# Tuning a helical minibinder against a Vibrio DUF5329 protein

The surface this minibinder covers, on a DUF5329 domain-containing protein from Vibrio, runs from a patch of arginines, along a helix, to a loop bearing tryptophan and leucine.

Target sequence: MKKFIGLLLLVSTMSDASPTSDQEITALLNVLQHSDCQFERSGTWYSGERAAAHLQDKWDYAKDEIDSSETFIRKIATGSWLTGSSYHVKCDQTMTTSAQWLNTQLQQLRTSQQSSPADSLQ

Starting binder: SEEEEEEEEEDELERYLDGFQFAVEKAEKVFRKMGGSEEEIQRFKAAAAEIAERIIKEFRAAMAQQ

Computed backbone of the complex, before any changes:
């Protein structure tokens, strides 16, 4: 009778693939891109698509300095690097800062990834 | 349309200025590492701010001529 010796396992392909801040930031930009909100910077209102493209550019410039989604919101999405003016979001006549809006979106993303949605709504 | 082109051009100006300001901040960091005084650094930042204001003014003047 033939015996086969041990199965060779090919396991060198997967690293520790936890979600990264890059994955979260990409999801935030996707939410922003597809939102029906208007996004204000320096007195001009833009669509979510154009606002997402702008924040993508800023993130590309500073990617090596951004190590968390919270740092992205604070350093990239909060306001103008040049003037310090805050960015704003208006959804259905309700206006907030971009930082507040994005922090809310971040918490919603994290809650849905835990497979137990929105416990605070109970 | 011409309104959409003007928004796109203004958007591109701001995205360019983001890169400019990022470069200024990186240069400031190097300046401090090399022992630059606070006075020297503030003069550098003031000169950079003047350049940014001129770029904005010239861009907006060019847009007004369309």
């Amino acid at each position: 009778m033939k015996k086969f010796i041990g199965l060779l396992l090919l396991v060198s392909t997967m690293s520790d693939a936890s979600p990264t801040s890059d994955q979260e930031i990409t999801a935030l930009l996707n939410v922003l891109q597809h939102s029906d909100c208007q996004f204000e910077r320096s007195g001009t209102w833009y669509s979510g698509e154009r606002a997402a493209a702008h924040l993508q550019d800023k993130w590309d410039y500073a990617k090596d300095e951004i190590d968390s989604s919270e740092t992205f919101i604070r350093k990239i999405a909060t306001g103008s690097w040049l003037t310090g003016s805050s960015y704003h979001v208006k959804c259905d006549q309700t206006m907030t800062t971009s930082a507040q809006w994005l922090n809310t979106q971040l918490q919603q993303l994290r809650t849905s990834q835990q497979s137990s949605p929105a416990d605070s709504l109970q | 349309s011409e309104e959409e082109e003007e928004e796109e051009e203004e958007d591109e100006l701001e995205r360019y200025l983001d890169g400019f300001q990022f470069a200024v901040e990186k240069a400031e960091k190097v300046f401090r590492k090399m022992g630059g005084s606070e006075e020297e650094i503030q003069r550098f930042k003031a000169a950079a701010a003047e350049i940014a204001e001129r770029i904005i003014k010239e861009f907006r003047a060019a847009m007004a001529q369309q």

At the start, the binder's first helix lay across target R41 on a strand, the helical stretch from R50 to E65, and loop residues W81 and L82. All structures and outcomes here are computational predictions, and none comes from an assay.

Each variant was compared with the working design, the best so far, which carried forward unless replaced. Mutations always refer to the binder, in its first helix unless noted.

## 1. E8->A and R15->G

The predicted effect was strongly negative, and no reliable complex emerged. E8 had only grazed target R50, whereas R15 had rested against A53 and H54 and formed a salt bridge with D57. Glycine offers none of that and tends to destabilize helices, though neither mutation was tested alone.

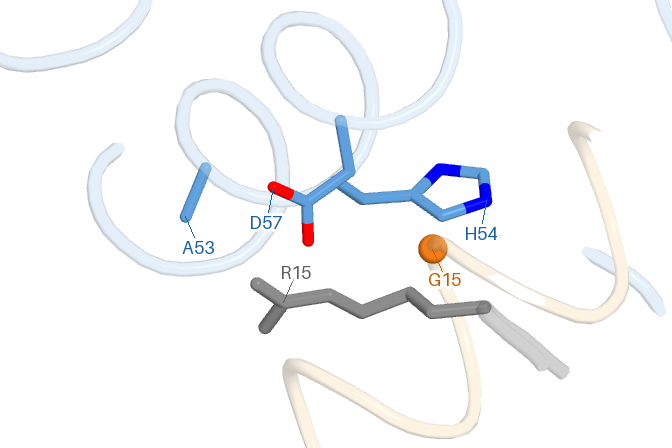
R15->G near target A53, H54 and D57, with the old side chain gray, the new one orange and target residues blue. Here and below, any dashes link polar atoms that lie close in one sampled model; the description keeps to bonds found in a majority of the models.

## 2. E7->Q and F22->M

Computed binding went down sharply, leaving the binder's placement uncertain. E7 had just brushed target W45 and Y46, while F22 had nestled against Y61, A62, E65 and W81. Flexible methionine may be a poor substitute for a flat ring, but the two effects cannot be separated.

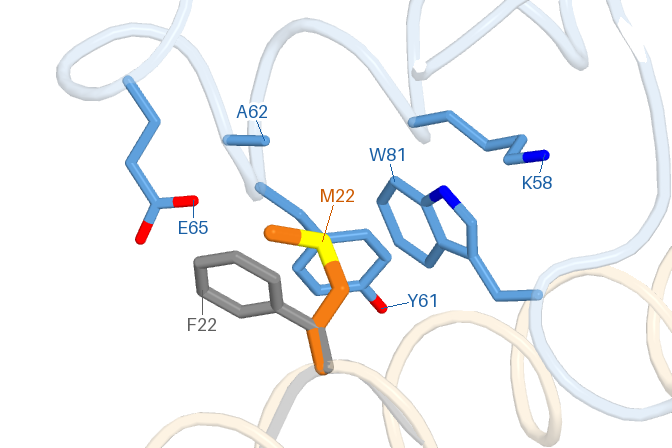
F22->M, overlaid on the earlier pose, with target K58, Y61, A62, E65 and W81.

## 3. I56->L

This second-helix mutation was predicted to be very harmful, and the variant could not be docked with confidence. I56 had made no consistent contact with the target, so the contacts do not explain the result.

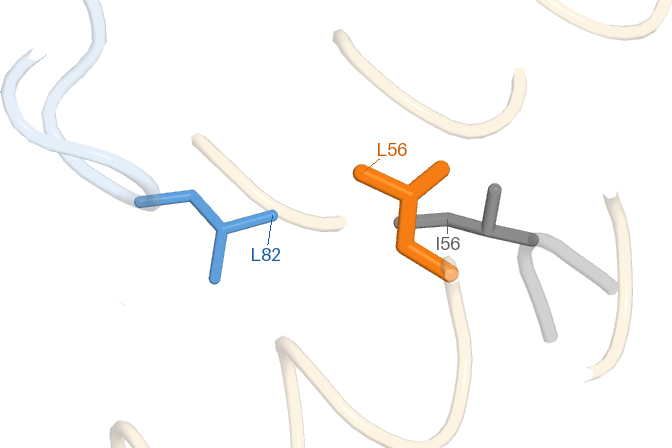
I56->L beside target L82.

## 4. E7->L and D11->Y

Predicted affinity was far lower, with no dependable binding arrangement. E7 was peripheral, but D11 had formed salt bridges with target R41 and R50 and leaned on Y46. Together the mutations removed negative charge beside the arginines, a plausible cause.

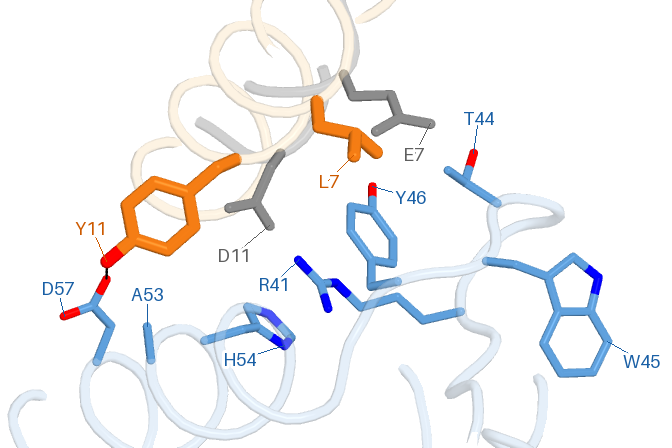
D11->Y and E7->L near target R41, W45, Y46, H54 and D57.

## 5. F22->S

Serine was expected to hurt badly, and the modelled complex became unreliable. Small and polar, it probably could not cover the surface that phenylalanine had occupied against target Y61, A62, E65 and W81.

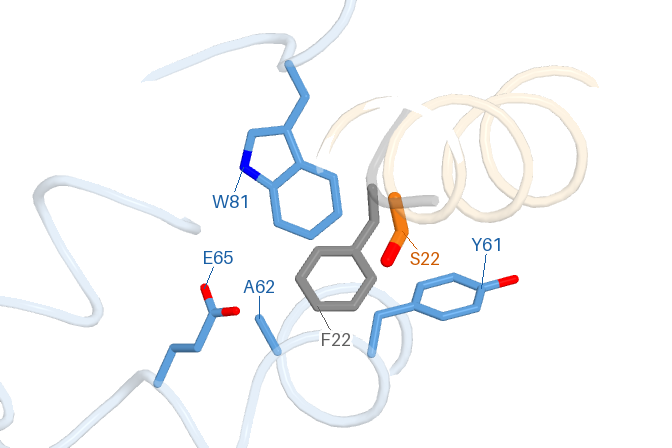
F22->S, superimposed on the earlier pose, with target Y61, A62, E65 and W81.

## 6. E14->Q

Computed binding fell steeply, and no clear placement was found. E14 had lain against target R41 in a salt bridge. Glutamine keeps the shape but drops the charge, which the starting design may have depended on.

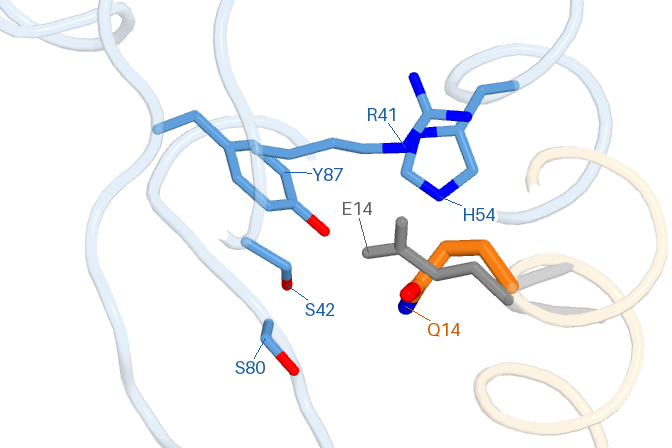
E14->Q, placed on the earlier pose, near target R41, S42, H54, S80 and Y87.

## 7. Q21->E

The predicted effect was strongly positive, and this variant became the working design. Q21 had simply rested on target W81 and L82. E21 kept those contacts and added hydrogen bonds to S80 and W81, probably because a carboxylate is a good acceptor for the loop's donors.

The binder also shifted. Its F20 reached target L82, its V24 met W81, and its E25 hydrogen-bonded to W81. Meanwhile, binder F22 left W81, and D11 stopped lying against R50 but kept their salt bridge.

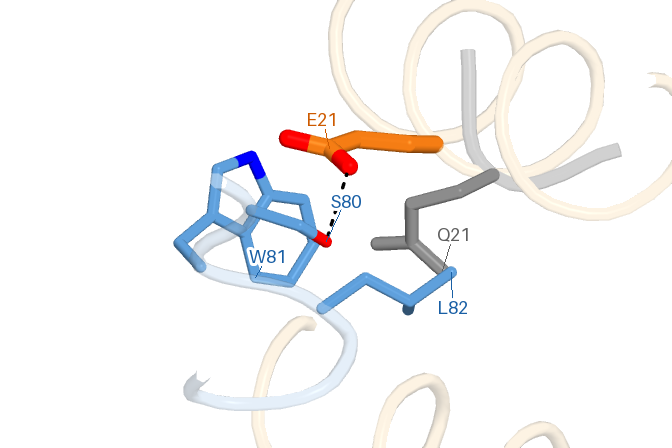
Q21->E with target S80, W81 and L82.

## 8. E14->Y and R15->Q

This pair was predicted to be very harmful. E14 had touched target R41 and H54, with a salt bridge to R41, whereas Y14 only lay against R41 and S42. Q15 settled against target D57, which R15 now merely skimmed, and binder D18 gained a salt bridge to R41. Tyrosine may be too bulky here, though either mutation could be responsible.

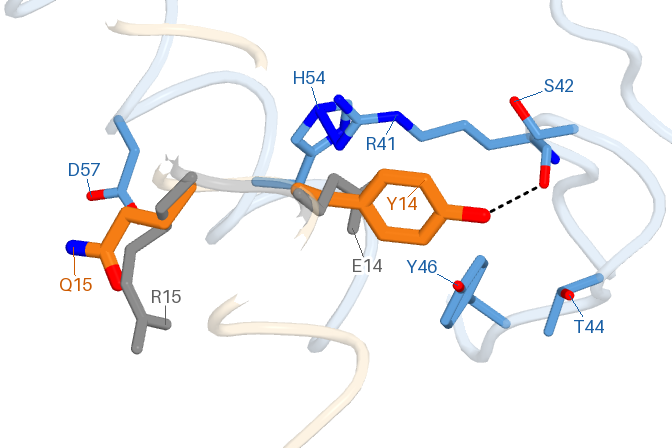
E14->Y and R15->Q near target R41, S42, Y46, H54 and D57.

## 9. E14->K

Predicted affinity dropped a long way, and the binder had no convincing position. Lysine put a positive charge where glutamate had paired with target R41, likely turning attraction into repulsion.

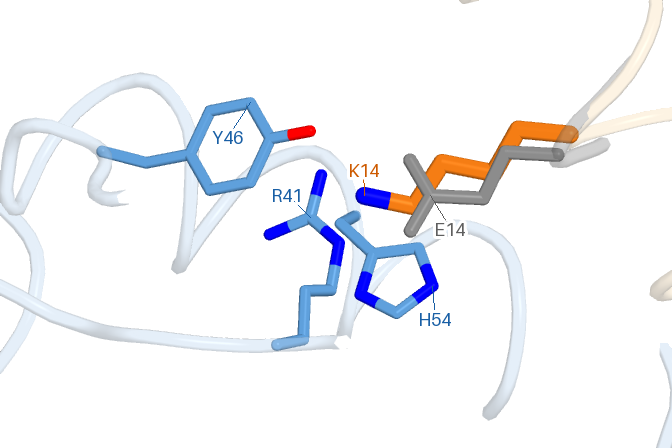
E14->K, overlaid on the earlier pose, with target R41, Y46 and H54.

## 10. D11->F and V24->T

These mutations were expected to hurt greatly, and gave no trustworthy complex. Phenylalanine could not replace D11's salt bridge to target R50, and threonine brought a hydroxyl to where V24 had touched W81. Either could have mattered.

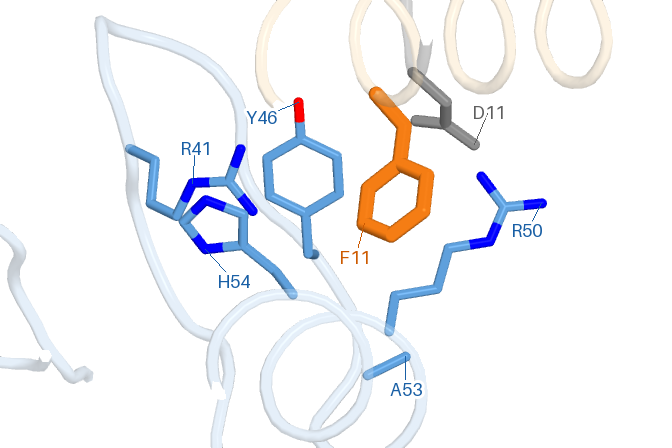
D11->F near target R41, Y46, R50, A53 and H54.

## 11. D18->T and F22->T

Computed binding went far down, with the docking left unresolved. D18 had hydrogen-bonded to target H54 and touched K58 and Y61, while F22 sat against Y61 and A62. The threonines removed both a charge and a ring facing the target helix, so the cause is ambiguous.

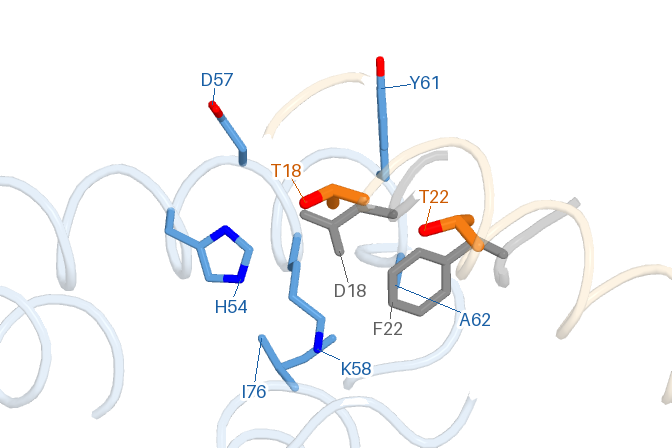
D18->T and F22->T with target H54, D57, K58, Y61, A62 and I76.

## 12. E14->Q and F20->M

Predicted affinity was higher, and both mutations entered the working design. Q14 traded the salt bridge with target R41 for a hydrogen bond and stayed against R41 and H54. M20 touched target L82, as F20 had. Elsewhere, binder E10 gained a salt bridge to R50, R15 gained a hydrogen bond with Y61 involving the backbone, and K29 stopped resting against E65.

E14->Q alone had been predicted to be very harmful in the starting design. Perhaps the loop anchor at E21 made its charge dispensable, or M20 compensated. Neither new mutation can take the credit alone.

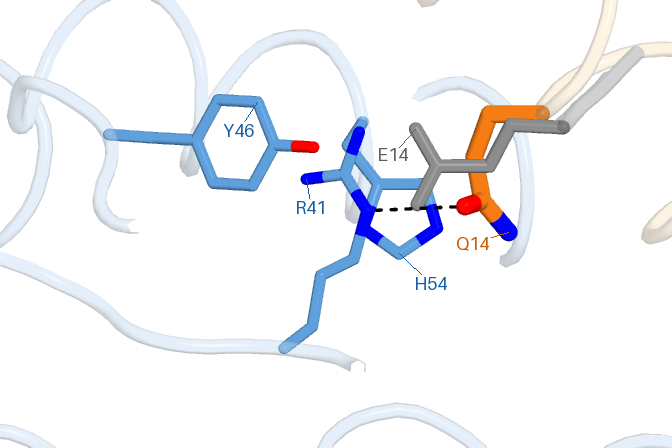
E14->Q with target R41, Y46 and H54.

## 13. F22->T

The predicted effect was heavily negative, with no credible arrangement of the chains. F22 now fitted against target K58, Y61, A62 and I76. Like serine, threonine is probably too small and polar for this site.

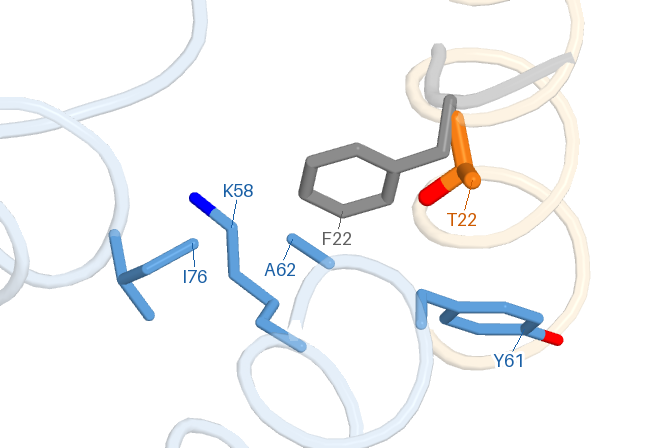
F22->T, superimposed on the earlier pose, with target K58, Y61, A62 and I76.

## 14. E21->D and R60->K

Computed binding went down substantially. D21 still hydrogen-bonded to target S80 and W81, but lacked E21's bond to the W81 backbone and its close fit against S80. In the second helix, K60 lost R60's hydrogen bond to the backbone of target S42. Binder R15 and D18 also let go of Y61. Both mutations kept their charge, suggesting that reach and geometry matter too.

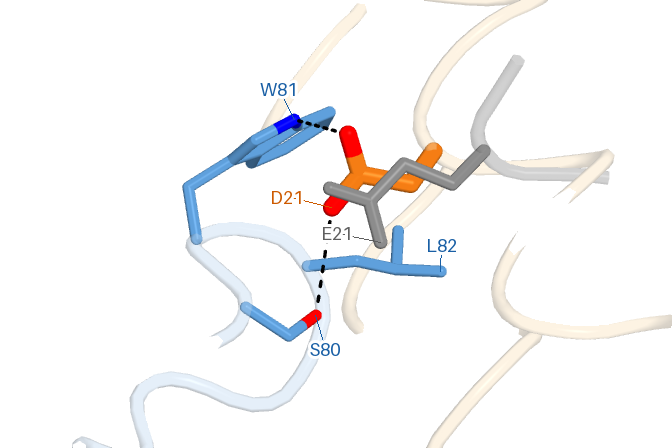
E21->D with target S80, W81 and L82.

## 15. V24->I

Isoleucine was predicted to be very harmful. V24 had sat against target W81, but I24 only grazed L82, and the binder moved. Binder E7 and E10 lost contacts with target R50, and Q14 lost its hydrogen bond to R41. New pairings of binder E10, D18 and E21 with target T44, R41 and K58, respectively, apparently did not compensate. The extra carbon may not fit beside the tryptophan.

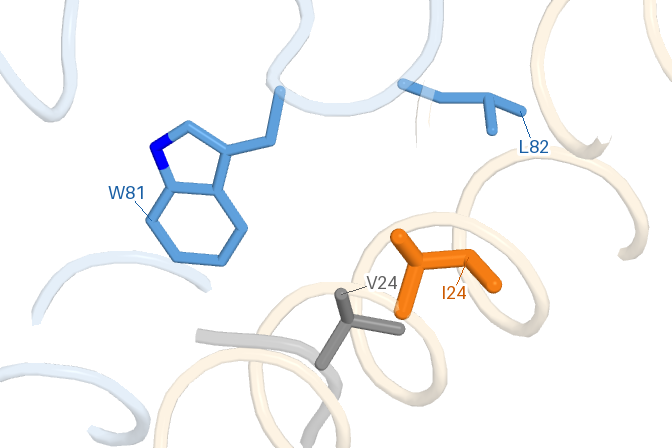
V24->I beside target W81 and L82.

## 16. E21->L

Predicted affinity was much lower, and the binder's position became doubtful. Leucine's side chain cannot make E21's hydrogen bonds to target S80 and W81, suggesting that hydrophobic contact alone is not enough here.

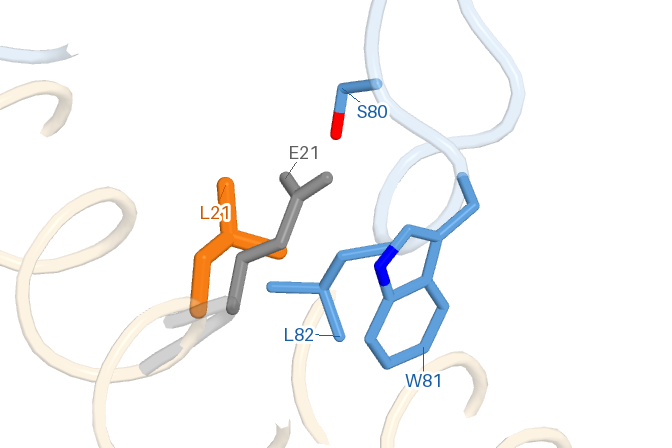
E21->L, placed on the earlier pose, with target S80, W81 and L82.

## 17. F22->D and E25->W

The pair was expected to hurt severely, and no believable complex formed. Aspartate replaced the ring against target K58, Y61, A62 and I76, while tryptophan replaced E25, a hydrogen-bond partner of W81. The loss matched other changes at position 22, but E25->W was never tested separately.

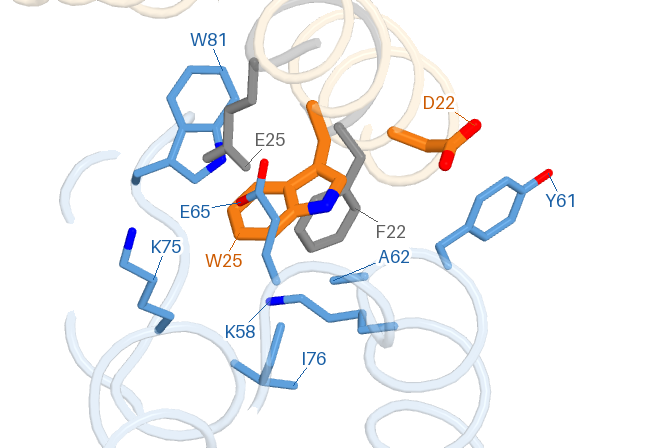
E25->W and F22->D near target K58, Y61, A62, E65, I76 and W81.

## What this target wants

The best design was variant 12, carrying E14->Q, F20->M and Q21->E. Its computed binding was far better than the starting design's, with a confidently modelled interface.

Final binder: SEEEEEEEEEDELQRYLDGMEFAVEKAEKVFRKMGGSEEEIQRFKAAAAEIAERIIKEFRAAMAQQ

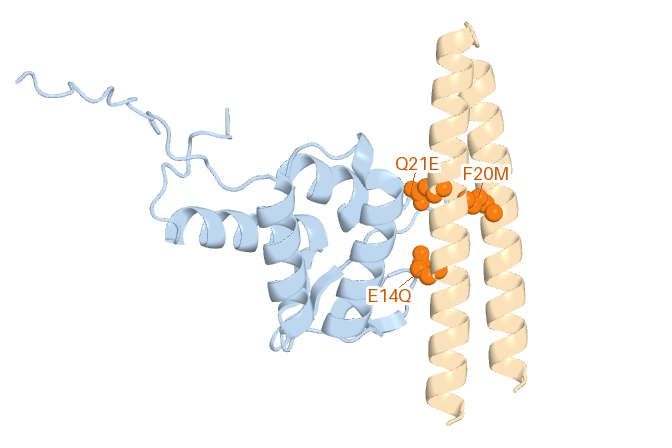
The whole final complex, with the target pale blue, the binder pale orange and side chains that differ from the start as orange spheres.

The predictions most clearly favor glutamate at binder position 21, hydrogen-bonding to target S80 and W81, and phenylalanine at 22, against K58, Y61, A62 and I76. Around the loop, they favor compact valine at 24 beside W81, and accept methionine at 20 against L82.

Toward the arginines, the modelled interface pairs acidic binder residues 7, 10 and 11 with R50. Position 14 suits glutamate or, in the final context, glutamine against R41. Binder R15, D18, E25 and R60 supply further polar contacts, though they were only changed in pairs. I56, which ended up against target T83, also seems worth keeping.

The predictions argue against positive charge at 14, leucine at 21, small polar residues at 22 and extra bulk at 24. With less certainty, they also disfavor aromatic rings at 11 or 14 and a shorter acid at 21.